The target is a MafI family immunity protein from Gammaproteobacteria, with the sequence: MGNDLAAIEGSLTLLLSLLSSALSWSEAQEVRDFVDVGEYGLALETLVDIVTEEEKSISAEALRLIIELADSMRC

The starting design is a minibinder of 81 residues: MKSRKEIREEKFEEASEKVEKELEAALKAAGSTSPTTITTIVSTLVANYLKKEGVVDGNRVNRDVLMYTLAATEALRKRLQ

Computed backbone of the complex, before any changes:
Amino acid sequence: MGNDLAAIEGSLTLLLSLLSSALSWSEAQEVRDFVDVGEYGLALETLVDIVTEEEKSISAEALRLIIELADSMRC
Amino acid sequence: MKSRKEIREEKFEEASEKVEKELEAALKAAGSTSPTTITTIVSTLVANYLKKEGVVDGNRVNRDVLMYTLAATEALRKRLQ
């Protein structure tokens, strides 16, 4: 529990890398800005909003990571 | 005009209604609400949804799959509390 923030930040960074071809530069920066200030919930929320609104396709690995992150931050 | 967040919320709500309907039916058929039964049913619902949508190794998933999977995860969390 006490170490989950570092794991969450690492997972969000990996997720941005996995989505690098799906997100525009400005979209990726928007999410990264939230990560940089420690707003990991908002970062994930923003990323999901972008994928949902723009009908973007994501890899199965990215999906798995999104689900793991959502679970981690709700505990 | 809808914001990004409003679109996500609508899609999540749509997925949630579908998941809850399917979950309730499966729980009624199973006759148990144990944590193990709930987890098994939710896992099966997701697996069946992915198969139906043609999700294959290395292929990208679409918005509907993302929303359904997130909704199923939330439904599981709520029932295990």

The site combines an acidic helical surface (Glu30, Glu45, Asp49, Glu53), a loop running from Glu55 to Ser59, and a hydrophobic patch formed by Ile58, Leu63, Ile66 and Ile67. The binder's first helix presents Arg4 and Arg8 to the acidic surface. Its Val61 pairs backbone to backbone with the target loop, and its third helix lays Leu66, Thr69 and Leu70 across the patch. All structures and outcomes here are computed, not measured.

The first variant changes binder lysine 5 to threonine and arginine 60 to threonine, and it outperforms the starting design in silico. Where Lys5 only grazes the acidic surface, Thr5 hydrogen-bonds to target Asp49. Thr60 keeps the packing against target Ser57 and Ile58, while binder Arg77 loses its salt bridge to target Asp71. The new hydrogen bond may help, though neither mutation is tested alone. Both are carried forward.

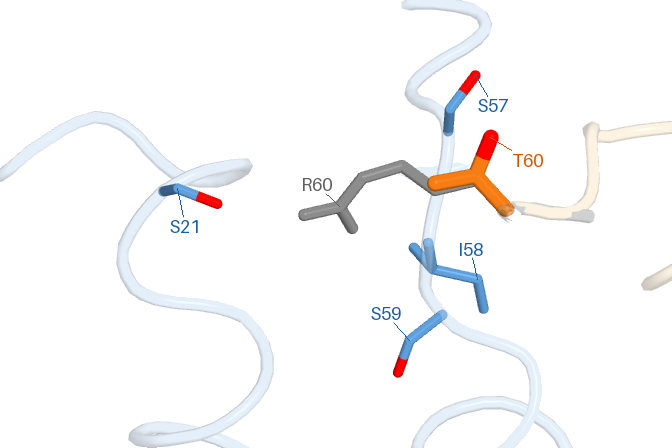
Arginine 60 to threonine, with the old side chain in gray, the new one in orange, and target Ser21, Ser57, Ile58 and Ser59 in blue. Throughout, dashed lines are the polar contacts of just the one model drawn; the text goes by what most predictions agree on, which may be fewer bonds.

Changing arginine 4 to asparagine and threonine 73 to leucine gives a variant that greatly underperforms the best design so far in silico. No reliable bound arrangement emerges. Arg4 normally forms a salt bridge with target Glu30, which a short, neutral asparagine cannot replace. That loss is a plausible cause, since Thr73 only brushes target Ile67.

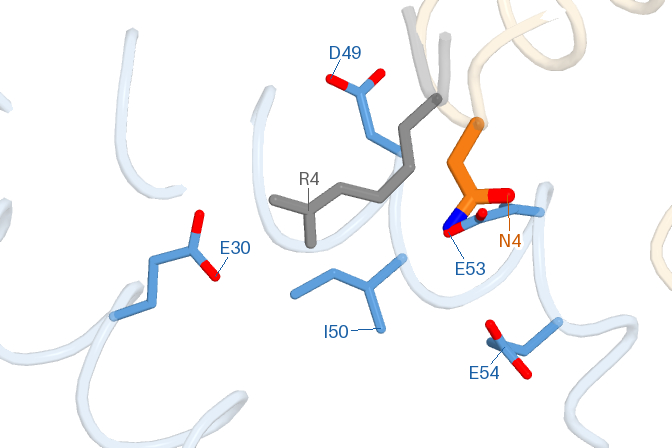
Arginine 4 to asparagine, overlaid on the earlier pose, near target Glu30, Asp49, Ile50 and Glu53.

With threonine 5 to alanine, asparagine 59 to valine, threonine 60 to valine and arginine 77 to tryptophan, the design underperforms by a wide margin in silico. Its placement on the target is uncertain. Alanine lacks the hydroxyl that bonds to target Asp49, and the valines may disturb the loop where binder Asn59 makes a backbone hydrogen bond to target Ala60.

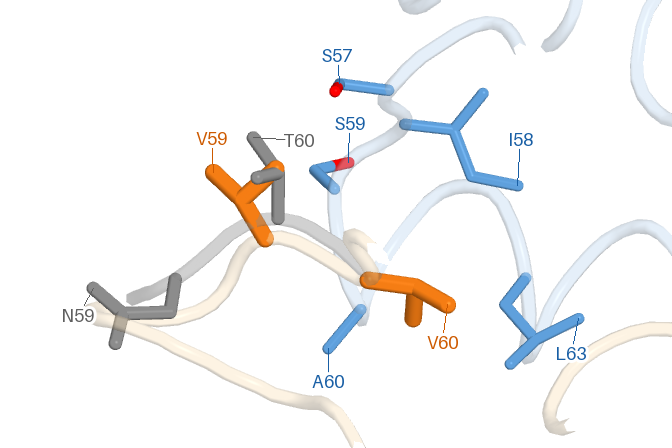
Asparagine 59 to valine and threonine 60 to valine, beside target Ser57, Ile58, Ser59 and Ala60.

A variant combining glutamate 24 to aspartate, isoleucine 41 to threonine, valine 46 to isoleucine and threonine 60 to asparagine greatly outperforms the best design so far in silico. Only position 60 steadily touches the target, trading packing for a backbone hydrogen bond to target Ile58. Meanwhile, binder Asn59 loses its bond to target Ala60, and binder Leu66 loses some packing. Asparagine may suit the loop's shape, or the other mutations may help the fold. All four are kept.

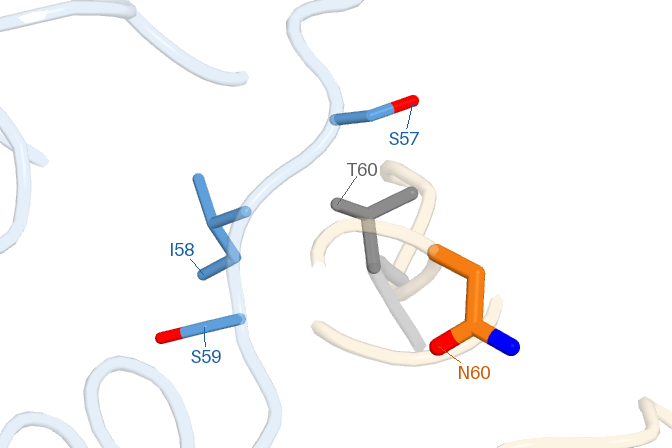
Threonine 60 to asparagine, beside target Ser57, Ile58 and Ser59.

Lysine 11 to asparagine, valine 56 to leucine, asparagine 59 to isoleucine and threonine 69 to isoleucine together underperform heavily in silico. The mutations alter residues that rest against target Thr52, Ile58, Leu63 and Ile67, but the modelled complex is too uncertain to show which change matters.

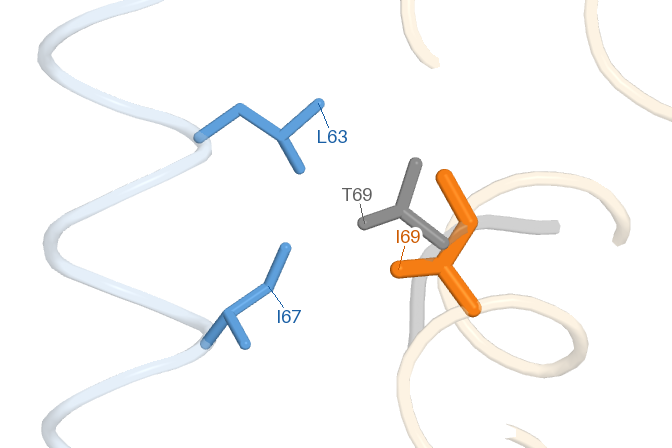
Threonine 69 to isoleucine, facing target Leu63 and Ile67.

The next variant carries isoleucine 7 to leucine, asparagine 60 to arginine, arginine 63 to serine and threonine 69 to isoleucine, and in silico it underperforms severely. It has no dependable pose. Arg63, on the binder's third helix, ordinarily bonds to the backbone of target Thr52 and pairs with target Glu55. Serine has neither the reach nor the charge, which probably contributes.

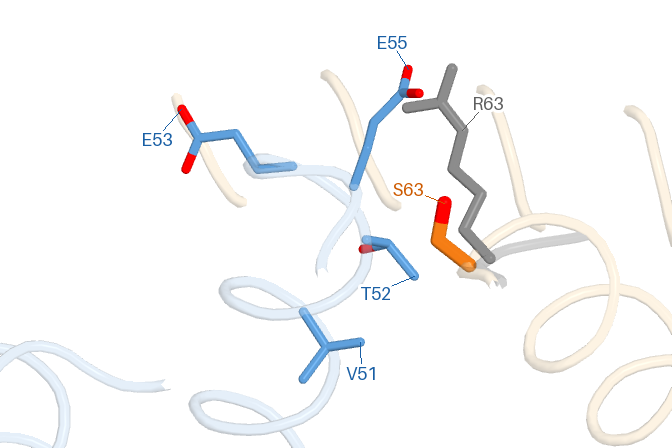
Arginine 63 to serine, near target Val51, Thr52, Glu53 and Glu55.

Mutating leucine 50 to alanine, valine 61 to isoleucine, leucine 66 to phenylalanine and threonine 69 to glutamine makes the design underperform greatly in silico. Yet Phe66 touches more of the target than leucine does, adding Val48, Val51, Ile58 and Leu63 to Ile66. Elsewhere, binder Asn60 loses its backbone bond and binder Ile7 its packing on target Glu53. The bulky ring may shift the fit, or Ala50 may weaken the binder's core.

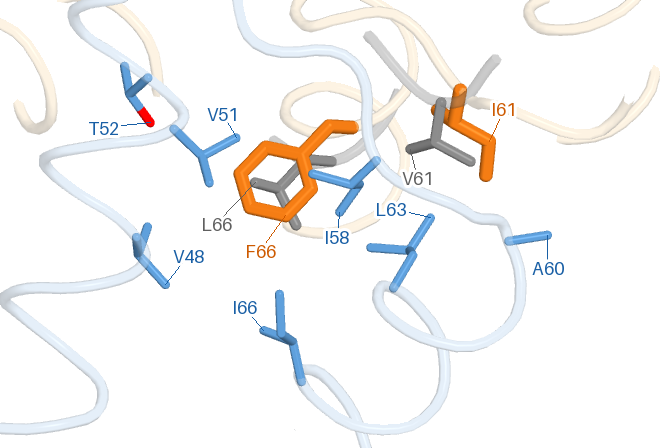
Valine 61 to isoleucine and leucine 66 to phenylalanine, among target Val48, Val51, Ile58, Leu63 and Ile66.

On its own, valine 42 to glycine outperforms the best design so far in silico and is retained. Neither residue at this position in the second helix makes lasting contact with the target, and binder Asn60 loses its backbone bond to target Ile58. The contacts do not explain the gain.

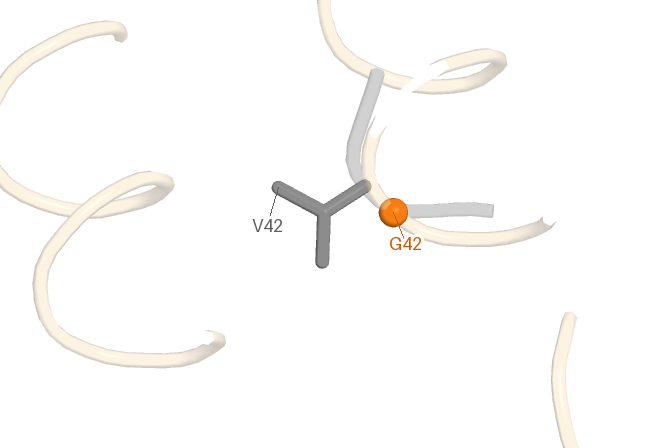
Valine 42 to glycine, with no target residue close enough to be drawn.

Arginine 8 to tyrosine, arginine 63 to asparagine, threonine 69 to tyrosine and threonine 73 to methionine yield a variant that underperforms sharply in silico. It cannot be placed with confidence. Losing both arginines removes the charges that pair with target Glu45, Asp49 and Glu55, a likely cost, and the larger residues at 69 and 73 may crowd target Ile67.

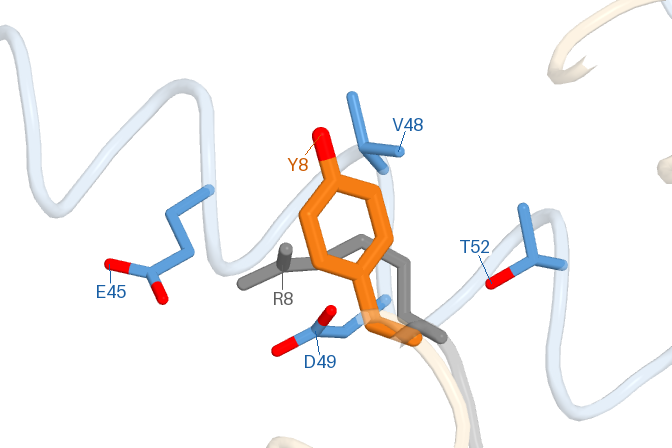
Arginine 8 to tyrosine, facing target Glu45, Val48, Asp49 and Thr52.

When asparagine 59 to phenylalanine is joined by leucine 66 to aspartate, leucine 70 to valine and arginine 77 to lysine, the result underperforms greatly in silico. No trustworthy complex is predicted. Leu66 and Leu70 normally lie against target Ile66 and Ile67, respectively, so a carboxylate and a shorter side chain probably match that nonpolar surface poorly.

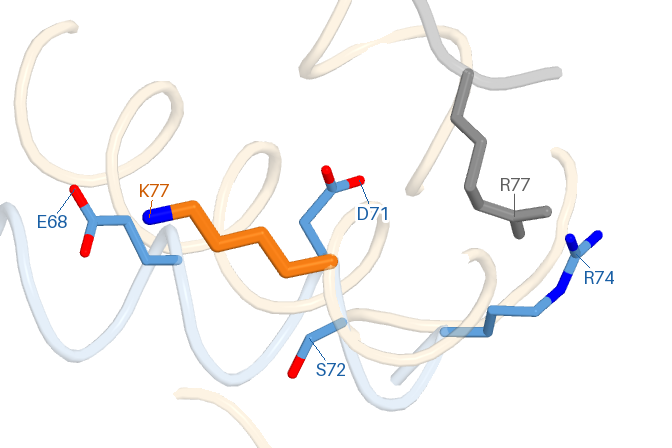
Arginine 77 to lysine, overlaid on the earlier pose, near target Glu68, Asp71, Ser72 and Arg74.

The pairing of leucine 50 to methionine with valine 65 to isoleucine underperforms in silico. Met50 settles against target Leu63, which Leu50 only skims, while position 65 stays at the fringe. Binder Asn60 also regains its backbone bond to target Ile58. These added contacts leave the decline unexplained.

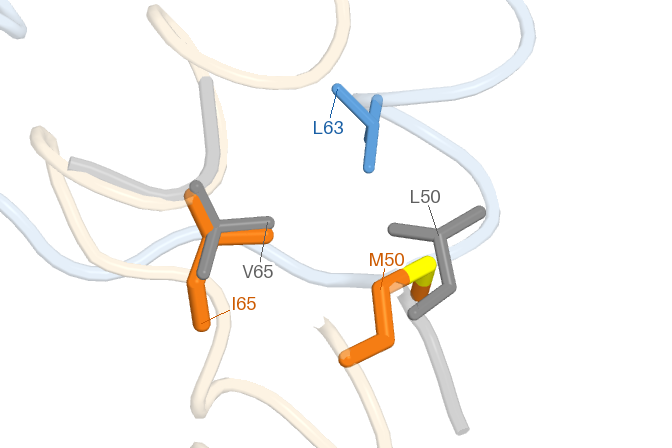
Leucine 50 to methionine and valine 65 to isoleucine, beside target Leu63.

Arginine 8 to asparagine, as a single mutation, underperforms by a large margin in silico. Arg8 lies along target Val48 and Thr52 and forms salt bridges with target Glu45 and Asp49; without it, the binder has no well-defined pose. This variant isolates the position and suggests that the acidic surface needs a long, positively charged partner here.

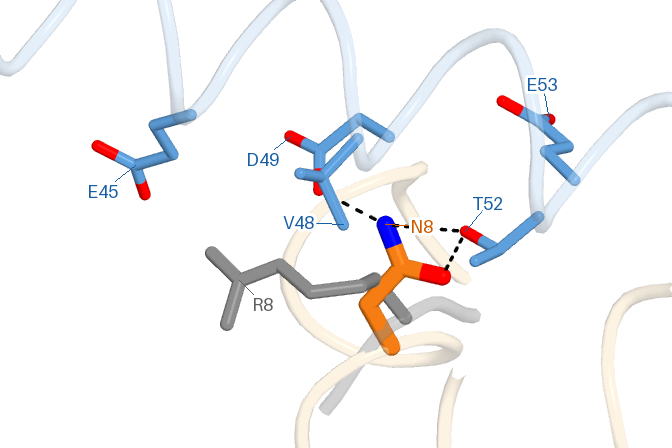
Arginine 8 to asparagine, near target Glu45, Val48, Asp49 and Thr52.

A variant with arginine 8 to valine, asparagine 60 to serine, valine 61 to alanine and arginine 77 to aspartate underperforms severely in silico. Its position on the target is unresolved. Losing Arg8 could be enough, but Ala61 also offers less surface to target Ile58 and Leu63, and Asp77 may repel target Asp71.

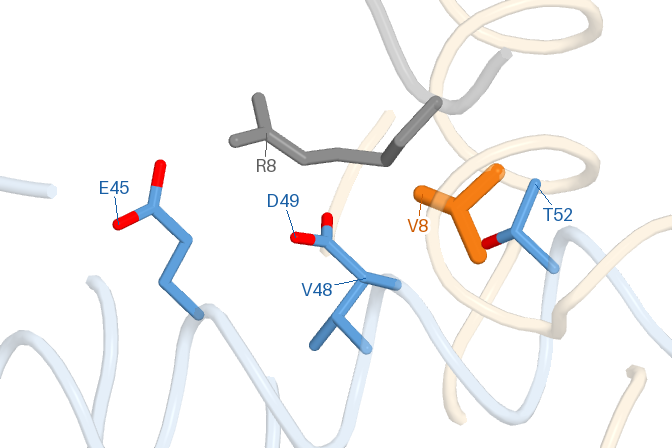
Arginine 8 to valine, overlaid on the earlier pose, near target Glu45, Val48, Asp49 and Thr52.

Taken together, isoleucine 7 to asparagine, methionine 67 to threonine, glutamate 74 to phenylalanine and glutamine 81 to glutamate underperform greatly in silico. Asn7 retains little of isoleucine's contact with target Glu53, and binder Arg8 no longer rests on target Thr52. Phe74 finds no steady partner. A looser first helix may outweigh the contacts gained by binder Asn60, Val61 and Leu66.

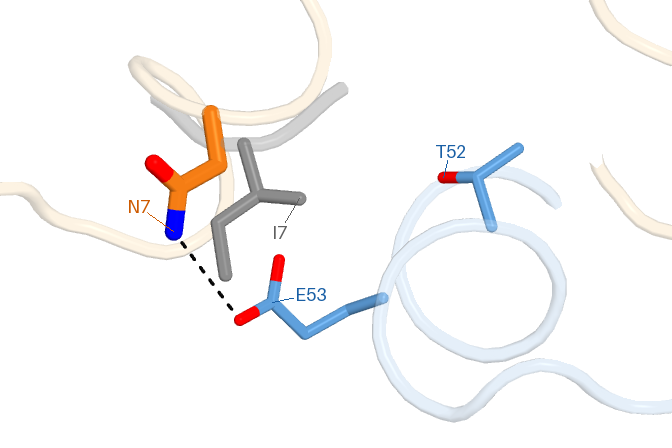
Isoleucine 7 to asparagine, beside target Thr52 and Glu53.

With methionine 67 to glutamine and threonine 69 to glycine, the design underperforms heavily in silico. Gln67 turns a glancing contact with target Thr52 into a hydrogen bond, but Gly69 gives up most of threonine's packing on target Leu63 and Ile67. Uncovering that patch, perhaps while loosening the third helix, may cost more than the bond returns.

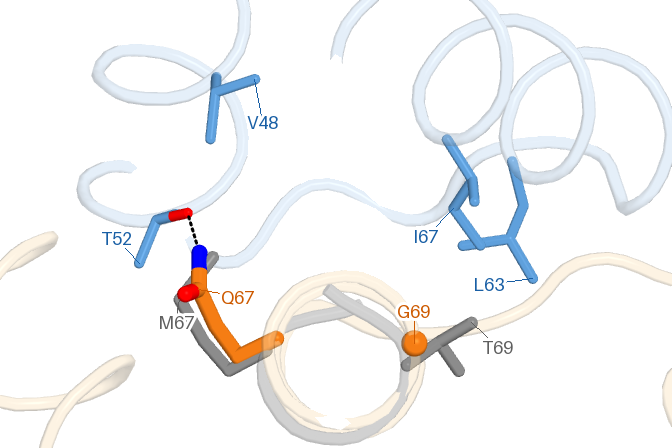
Methionine 67 to glutamine and threonine 69 to glycine, with target Val48, Thr52, Leu63 and Ile67.

Leucine 50 to phenylalanine alone greatly underperforms the best design so far in silico. Like methionine, the ring makes fuller contact with target Leu63, to no predicted benefit. Since the variant containing Ala50 also fares poorly, leucine may best fit the binder's own packing around its second helix.

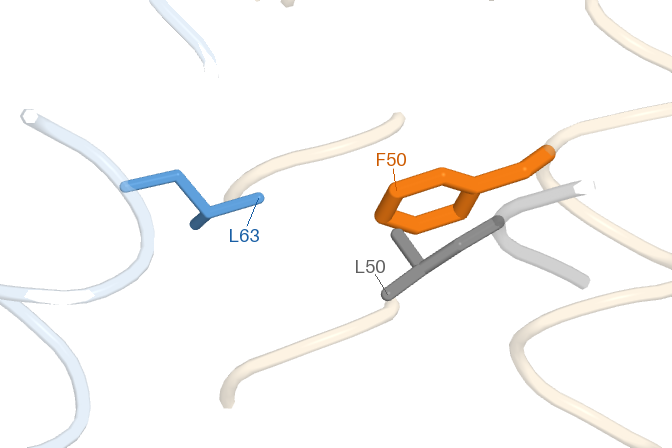
Leucine 50 to phenylalanine, beside target Leu63.

The charge reversal of arginine 4 to glutamate underperforms by a wide margin in silico. The salt bridge to target Glu30 disappears, along with packing on target Asp49 and Ile50, and the new carboxylate sits close to target Glu53. Attraction appears to give way to repulsion.

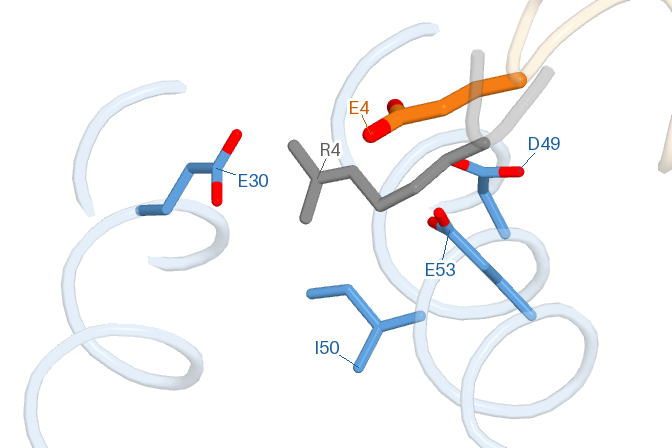
Arginine 4 to glutamate, among target Glu30, Asp49, Ile50 and Glu53.

Combining serine 34 to aspartate, asparagine 59 to glycine, valine 65 to isoleucine and threonine 73 to serine produces a variant that outperforms the best design so far in silico. Position 73 exchanges packing on target Ile67 for a hydrogen bond to target Asp71. Gly59 gives up contact with target Ser59, Ile65 stays peripheral, and Asp34 has no steady partner on the target. The new bond may contribute, though its effect is not isolated. All four mutations are carried forward.

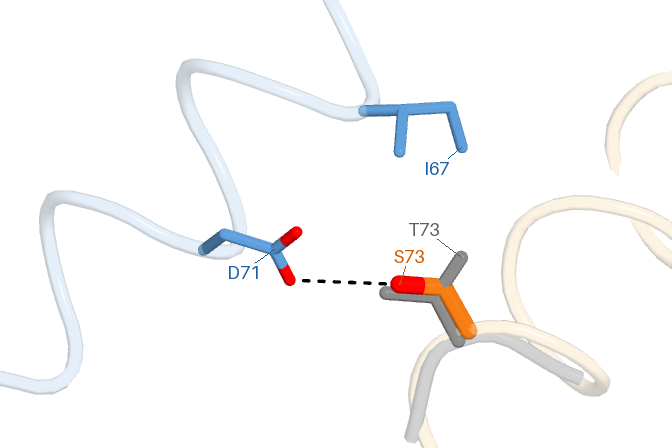
Threonine 73 to serine, near target Ile67 and Asp71.

Applied to this updated design, methionine 67 to glutamine and threonine 69 to glycine underperform in silico. Gln67 again bonds to target Thr52 while Gly69 largely leaves the hydrophobic patch, and binder Ser73 loses its bond to target Asp71. The deficit is less severe than before, but it again suggests that position 69 needs a side chain.

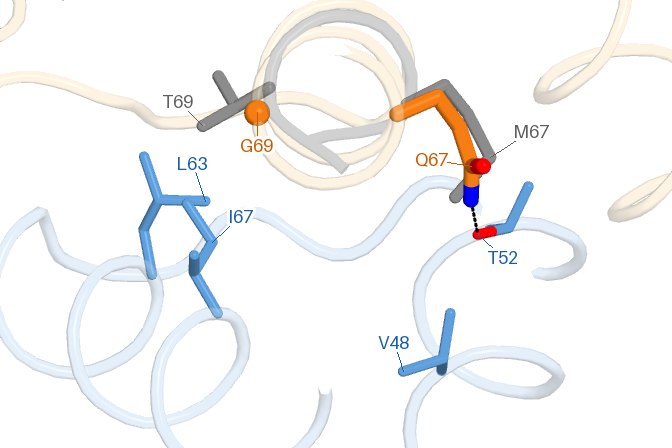
Methionine 67 to glutamine and threonine 69 to glycine, near target Val48, Thr52, Leu63 and Ile67.

The best design overall is the variant that introduces Asp34, Gly59, Ile65 and Ser73, while inheriting Thr5, Asp24, Thr41, Gly42, Ile46 and Asn60. It greatly outperforms the starting design in silico, and its interface is predicted with confidence. Its sequence is: MKSRTEIREEKFEEASEKVEKELDAALKAAGSTDPTTITTTGSTLIANYLKKEGVVDGGNVNRDILMYTLAASEALRKRLQ

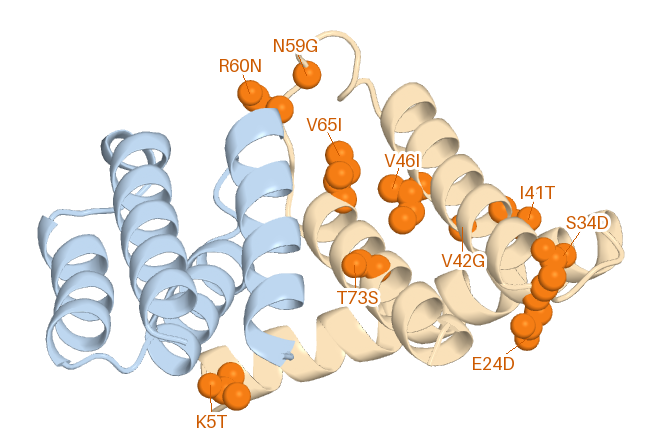
The whole final complex, with the target in pale blue, the binder in pale orange, and side chains that differ from the start as orange spheres.

Against this target, the predictions favor long, positively charged side chains facing the acidic surface. The firmest evidence is for binder Arg4, paired with target Glu30, and binder Arg8, paired with target Glu45 and Asp49, because replacing either alone is very costly. Binder Arg63 plays a similar role at target Glu55, although it is changed only alongside other residues. Small hydroxyl side chains at binder positions 5 and 73 add hydrogen bonds to target Asp49 and Asp71.

At the target's loop and hydrophobic patch, the favored designs use residues of moderate size. Binder Val61 holds the backbone of target Ile58, while binder Leu66, Thr69 and Leu70 cover target Leu63, Ile66 and Ile67, with binder Leu50 at the margin. The predictions argue against removing or reversing the first helix's arginine charges and against enlarging Leu50. Less directly, they disfavor a charge or an aromatic ring at binder position 66 and glycine at 69. Extra contacts are an unreliable guide here, since several variants gain them and still underperform in silico.